# Fitting a minibinder to an ABM domain

The surface this binder covered was mostly helical, with exposed leucines and methionines bordered by polar and charged side chains. It belongs to an ABM domain-containing protein from Chloroflexota.

The target: MYGTIARMRIKPGAEALFRAQMDAMGNMSLQGHGWISTMIYQSDSDPREVWMAVTFESREAYHANAQRPNQHMHYLLMRGCIEEDPEWHDGEIVAQMPAGWLDRTRDAEGARQAQRSSATETAGA

The starting binder, a 75-residue protein with three helices: SEHSKEEIEEILELIRAIVNVIIENPDGDFDADEVIEYMREGKEYYKKENPEDYEIFKKEVETAIKKLEEYKKKQ

Here is the predicted structure of the unmutated complex.
Amino acid sequence: MYGTIARMRIKPGAEALFRAQMDAMGNMSLQGHGWISTMIYQSDSDPREVWMAVTFESREAYHANAQRPNQHMHYLLMRGCIEEDPEWHDGEIVAQMPAGWLDRTRDAEGARQAQRSSATETAGA
Amino acid sequence: SEHSKEEIEEILELIRAIVNVIIENPDGDFDADEVIEYMREGKEYYKKENPEDYEIFKKEVETAIKKLEEYKKKQ
Repeated sequence: MYGTIARMRIKPGAEALFRAQMDAMGNMSLQGHGWISTMIYQSDSDPREVWMAVTFESREAYHANAQRPNQHMHYLLMRGCIEEDPEWHDGEIVAQMPAGWLDRTRDAEGARQAQRSSATETAGA
Repeated sequence: SEHSKEEIEEILELIRAIVNVIIENPDGDFDADEVIEYMREGKEYYKKENPEDYEIFKKEVETAIKKLEEYKKKQ
């Protein structure tokens, strides 16, 4: 998985325009483009400071998406809402632990154990 | 890029929405000339990267630029 963590500062009075662009980004078709998730975080210390975390299946998918004309236009329109270019921090995602990830890991391991046990005809455990 | 028609409709709706937000919020901290320049840059990029859908995109962008130019005259 690959993506970015980006810091932006919204121009005073451009908050509605920025919100409309973020909502449109969430509605864009990403089928076959490897997008996984986007999180947009507003700082408590400065309501015009926004952090965006974007996750893609691969480095190749991330860079290919950045070259799409629709995505490039979204980026350019976003630049109209922010005081300066985003601080981009692109990188490999080495760990991701959503809520219940531990239970999903245990469930997957339990299913493998159950599969092995059924091969030995074990009774209801 | 067979599903690009849905994608172009999405970006066209965004372009229209952005123009309306700018016009309806005269106290916003955005420069109509800057937005027009970004729309022109995006138009040229779209022409290079997706020429098959460019004519539809071009028409919407040129309409948006015209509305923003008329808005500027009222400022």

Nobody measured binding here; every structure and outcome came from prediction. Each design applied edits to the reference, the best binder so far, and was compared with it.

## The two contacting helices

We begin with Val21Leu and Tyr38Glu, whose predicted affinity stood below the starting binder's. Val21, on helix 1, had rested against target Ala16 and Leu17, and Tyr38, on helix 2, against target Leu76, Arg79 and Gly80. The variant had no reliable placement. Crowding by leucine or loss of the ring's surface could have contributed.

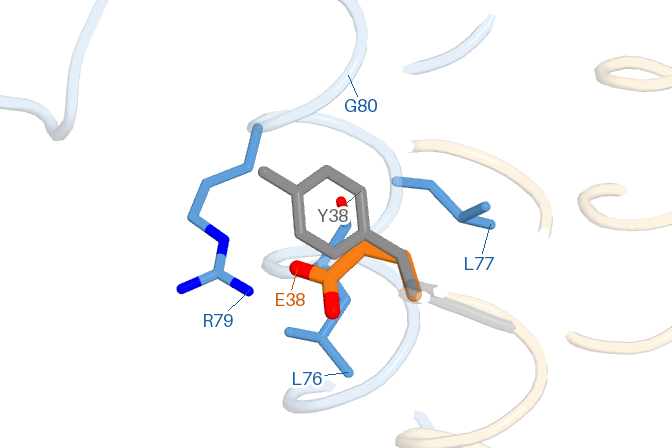
Tyr38Glu overlaid on the earlier pose near target Leu76, Arg79 and Gly80, with the old side chain gray, the new one orange and target residues blue. Here and below, any dashes link polar atoms that lie close in one sampled model; the text counts only contacts that most of the models share.

There was reason to expect weaker binding from Leu14Trp with Gly28Trp. Leu14, on helix 1, had nestled among target Gln21, Ala24, His74 and Leu77, while loop residue Gly28 grazed target Gly13. No convincing complex emerged, perhaps because tryptophan was too bulky for either spot.

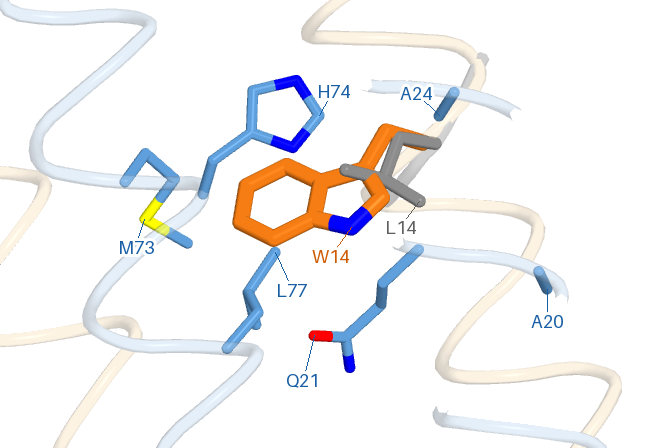
Leu14Trp overlaid on the earlier pose near target Gln21, Ala24, His74 and Leu77.

With His3Phe and Tyr38Lys, predicted binding improved greatly. Near the binder's N-terminus, histidine had only brushed target Gln31 and His33; phenylalanine lay against target Pro69, Asn70 and Met73, a plausible seat for a nonpolar ring. Lys38 gave up target Leu76 but kept Arg79 and Gly80, which its long hydrocarbon stem could cover. Neither edit could be credited alone, and both entered the reference.

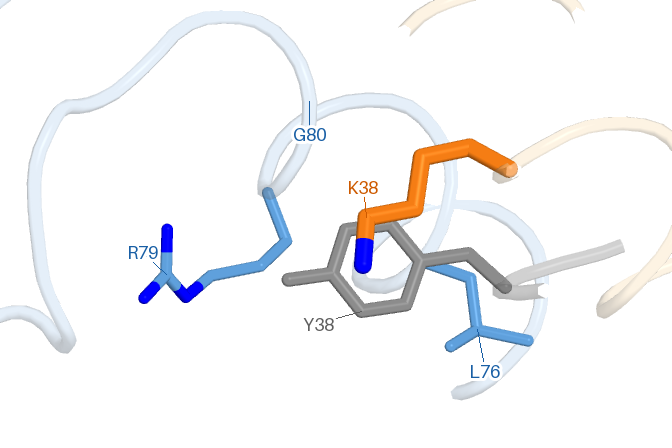
Tyr38Lys beside target Leu76, Arg79 and Gly80.

## Along helix 1

After Ile11Val and Glu62Asp, modelled affinity stood about level with the reference. Valine, one carbon smaller, still reached target Asn70 and Met73, and neither acid at position 62, on helix 3, engaged the target consistently. The reference stayed.

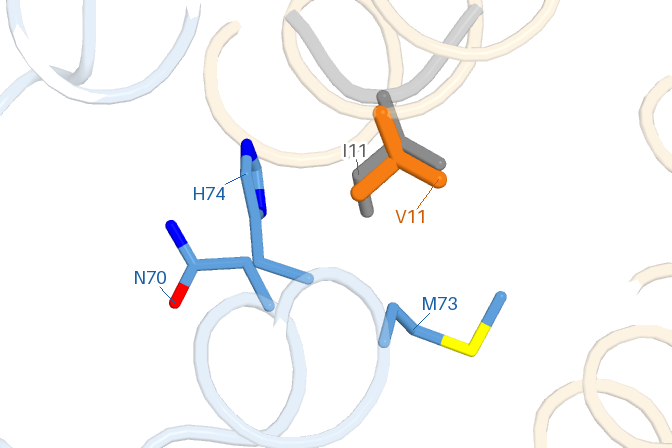
Ile11Val beside target Asn70, Met73 and His74.

Leu14Glu with Glu34Met was expected to bind much more weakly, and could not be placed with confidence. One edit put a charge where leucine had met target Ala24 and Leu77; the other removed helix 2's salt bridge to target Lys11. Either mismatch could have been costly.

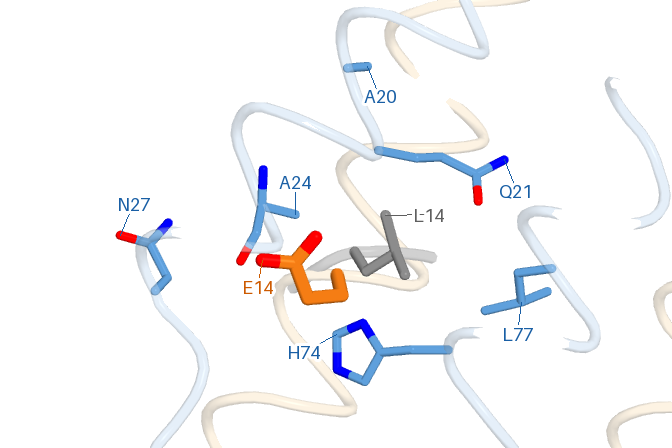
Leu14Glu overlaid on the earlier pose near target Gln21, Ala24, His74 and Leu77.

Predicted binding fell sharply with Glu7Met and Asp29Ala. Methionine kept the contact with target Asn70 but, being uncharged, lost Glu7's salt bridge to target Arg68. Binder Phe3 and Leu14 also shed contacts. Loop position 29 skimmed target Pro12 and Gly13 before and after, so the salt bridge seemed the likelier cause.

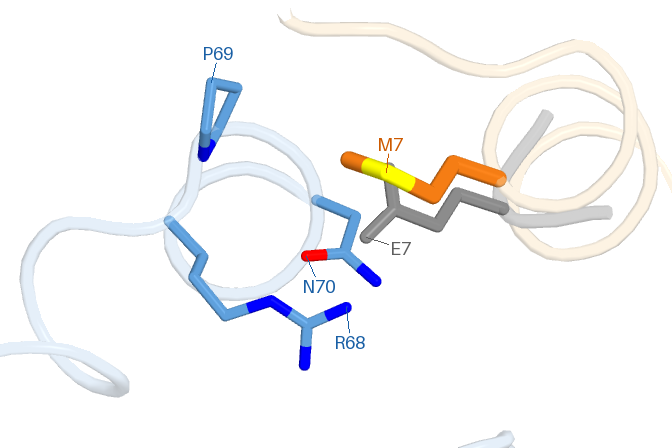
Glu7Met beside target Arg68, Pro69 and Asn70.

## Aromatic rings and the polar rim

Glu6Gln and Tyr45Phe left computed affinity near that of the reference, which we kept. Position 6 lost only a glancing touch on target Ser29. On helix 2, Phe45 covered target Pro69, His72 and Met73 as tyrosine had, suggesting that the hydroxyl was dispensable.

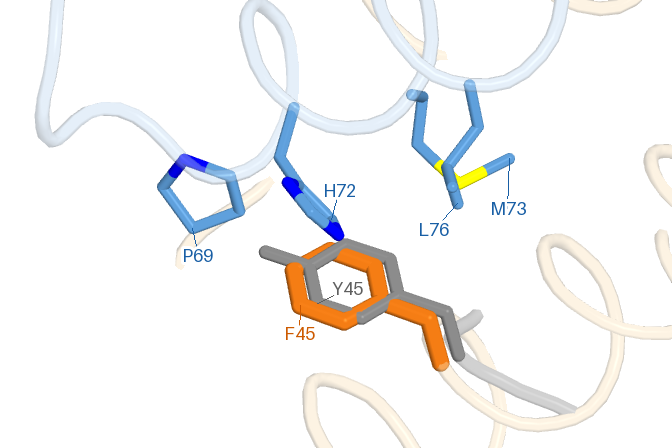
Tyr45Phe beside target Pro69, His72, Met73 and Leu76.

There was reason to expect neither stronger nor weaker binding from Phe3Glu with Phe30Tyr. Loop residue 30 stayed on target Leu17. Glu3 abandoned phenylalanine's contacts, while binder Glu7 regained hydrogen bonds to target His33 and Asn70, possibly compensating. The ring at position 3 thus looked optional, although the reference retained it.

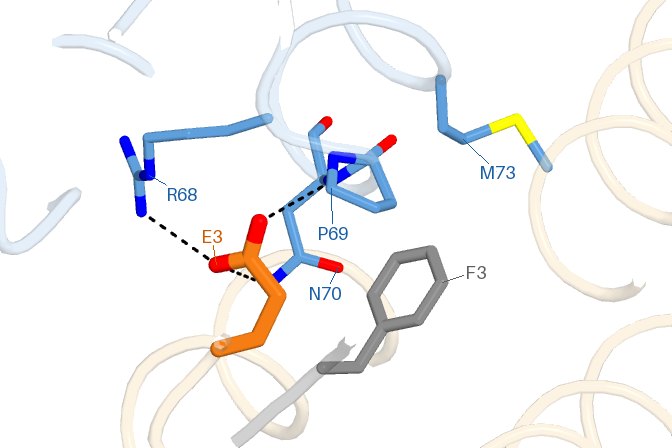
Phe3Glu near target Arg68, Pro69, Asn70 and Met73.

With Glu10Tyr and Lys38Ile, predicted binding was greatly reduced. Glu10 had leaned on target Met28 and hydrogen-bonded to Ser29; Lys38 had lain along target Arg79 and Gly80. The variant found no dependable pose. A bulky ring and a branched hydrophobe may each have fitted poorly where flexible, charged chains had been.

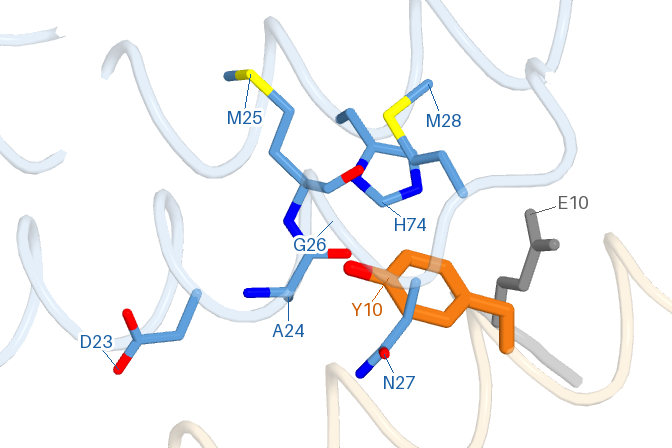
Glu10Tyr overlaid on the earlier pose near target Ala24, Asn27, Met28 and His74.

Modelled affinity after Glu10Asp and Tyr45Asp stood far below the reference. Asp10 preserved glutamate's contacts with target Met28 and Ser29. Asp45 hydrogen-bonded to target His72 but no longer covered Pro69 or Met73, and binder Phe3 also slipped off Met73. Uncovering that nonpolar patch probably outweighed the new bond.

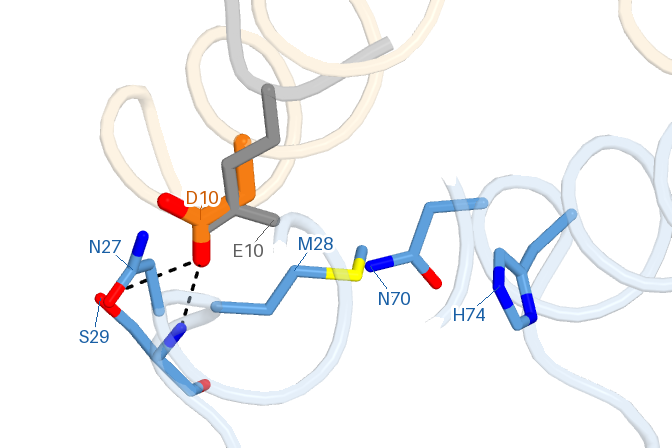
Glu10Asp beside target Met28, Ser29 and Asn70.

## The outer surface

Glu9Lys with Glu49Lys was expected to strengthen binding. Glu9, on helix 1, had no regular target partner, and Glu49, on helix 2, had only grazed target Pro69. Neither lysine made a lasting contact, so the interface offered no explanation, though the shift in overall charge may have mattered. Both edits joined the reference.

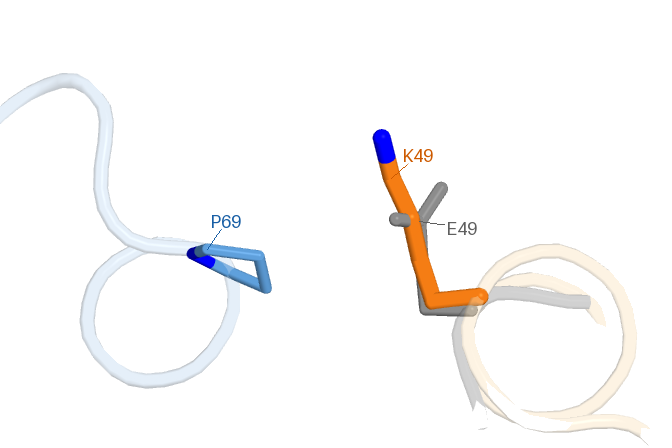
Glu49Lys near target Pro69.

## Around the hydrophobic centre

Predicted binding dropped steeply with Ile11Val and Tyr46His. Valine still touched target Met73, neither residue at position 46 on helix 2 held the target, and binder Glu2 lost target Pro69. Since Val11 had been tolerated earlier, suspicion fell on His46, perhaps through the binder's own packing, but the contacts could not settle it.

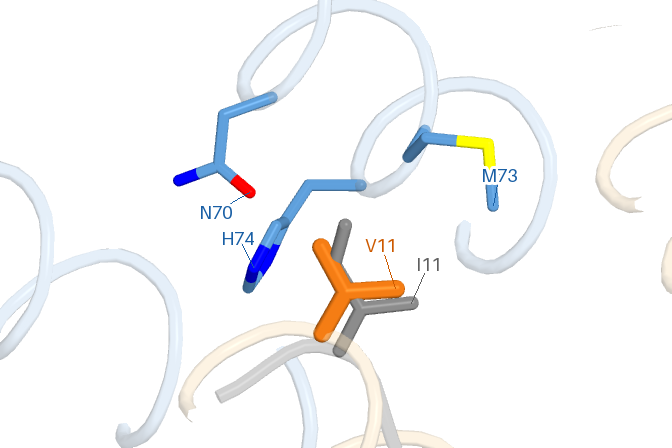
Ile11Val beside target Asn70, Met73 and His74.

Pairing Ile11Val with Ile65Val put computed affinity below the reference. Position 11 again kept target Met73, position 65 on helix 3 remained outside the interface, and binder Glu10 even gained a hydrogen bond to target Asn70. Those contacts did not explain the decline; trimming two isoleucines might have loosened the helical bundle.

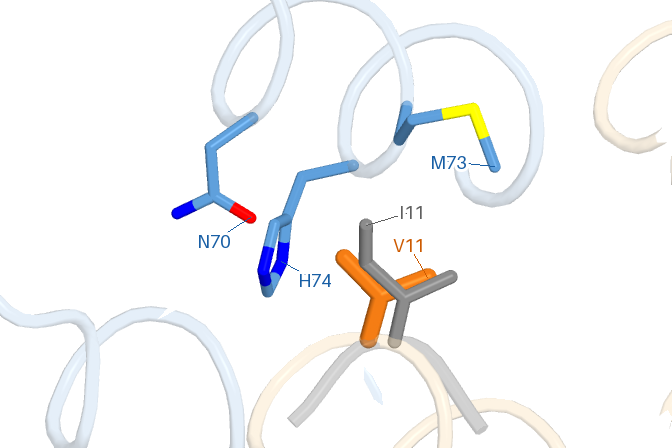
Ile11Val near target Asn70, Met73 and His74.

There was reason to expect weaker binding from Ile15Leu with Ile18Val. Both helix 1 isoleucines had pressed on target Leu77. Leu15 hardly reached it, and the shorter Val18 retained only target Leu17 and Gln21. Thinner coverage of Leu77 was a reasonable explanation.

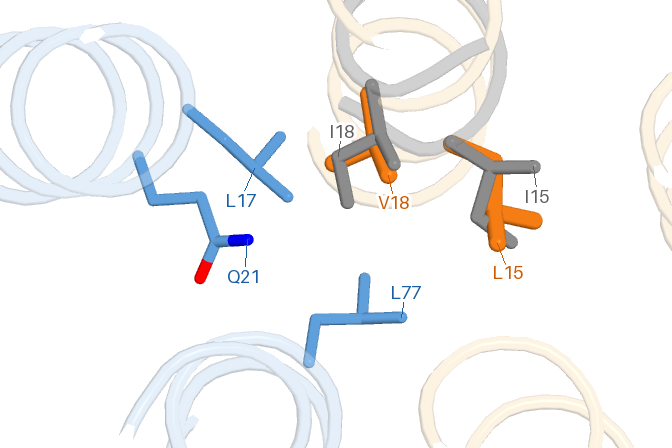
Ile18Val and Ile15Leu beside target Leu17, Gln21 and Leu77.

With Ile15Leu and Ile65Val, predicted binding was much reduced. Leu15 again made only faint contact with target Leu77, binder Ile22 lost target Leu17, and Val65 had no consistent partner. Leucine has isoleucine's size but branches differently, which may have mattered, although neither edit was tested alone.

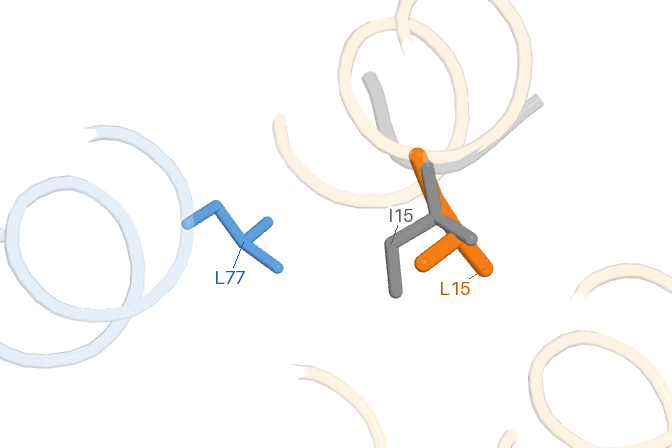
Ile15Leu beside target Leu77.

Modelled affinity after Ile18Tyr and Lys38Ala stood far beneath the reference, with no trustworthy placement on the target. Tyrosine may have overfilled Ile18's space among target Leu17, Gln21 and Leu77, while alanine lacked the reach that had let Lys38 lie against target Arg79.

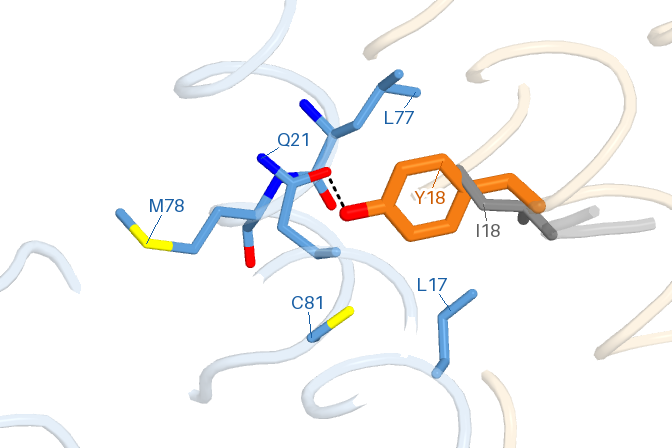
Ile18Tyr overlaid on the earlier pose near target Leu17, Gln21, Leu77, Met78 and Cys81.

Phe3Gln with Ile11Ala was expected to weaken binding. Gln3 lost the ring's contacts, and Ala11 left target Met73, just brushing Asn70 and His74. The binder shifted, with its Glu10 forming a salt bridge to target Arg68 and its Tyr45 also leaving Met73. A polar residue at position 3 had been tolerated before, so alanine's small size was the likelier problem.

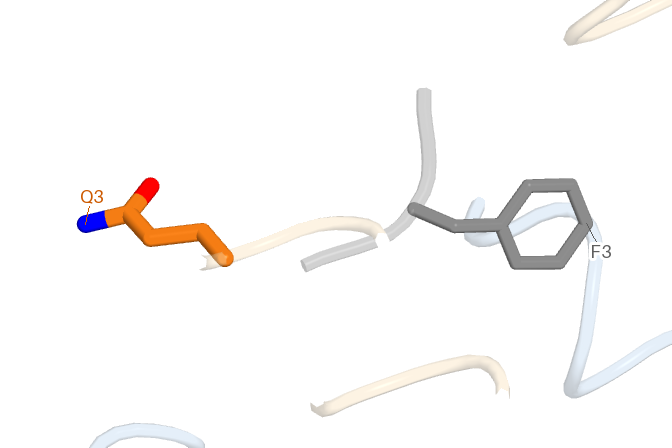
Phe3Gln, with the old binder overlaid on the new pose and no target residue close enough to draw.

## What this surface asks of a binder

The best design carried His3Phe, Glu9Lys, Tyr38Lys and Glu49Lys. Its complex was confidently modelled, and it was predicted to bind far better than the starting binder.

Its sequence: SEFSKEEIKEILELIRAIVNVIIENPDGDFDADEVIEKMREGKEYYKKKNPEDYEIFKKEVETAIKKLEEYKKKQ

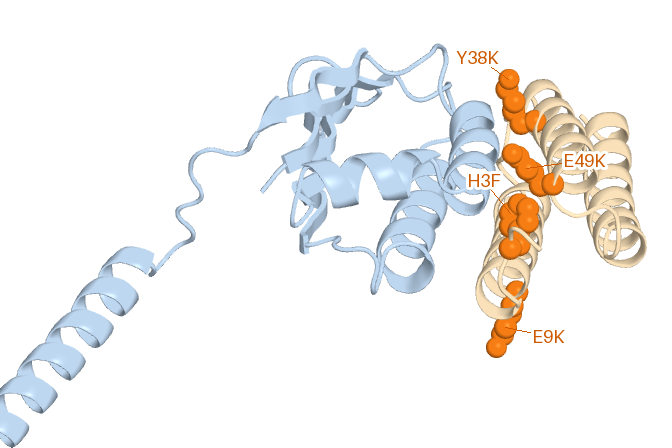
The final complex, with the target pale blue, the binder pale orange and side chains that differ from the start as orange spheres.

The predictions favored a closely fitted aliphatic stripe on helix 1. Binder Leu14, Ile15 and Ile18 covered target Leu77, with Ile18, Val21 and Ile22 extending the stripe over target Leu17. Position 11 suited isoleucine against target Met73, with valine tolerated in one pairing. Position 45 suited an aromatic ring, tyrosine or phenylalanine, over target Pro69, His72 and Met73. Phe3 added to that cover but appeared replaceable.

Around the rim, the predictions favored acids at binder positions 7 and 34, facing target Arg68 and Lys11, and a flexible lysine at 38, along target Arg79. Glu10 sat against target Met28, and lysines at 9 and 49 were favored together without direct contacts.

Designs fared worse when they put bulk or charge into the stripe, trimmed or reshaped its isoleucines, removed the ring at 45 or gave up a salt bridge. Even Tyr46 and Ile65, which made no steady target contact, seemed worth preserving. Because the edits came in pairs, each of these preferences remains an inference.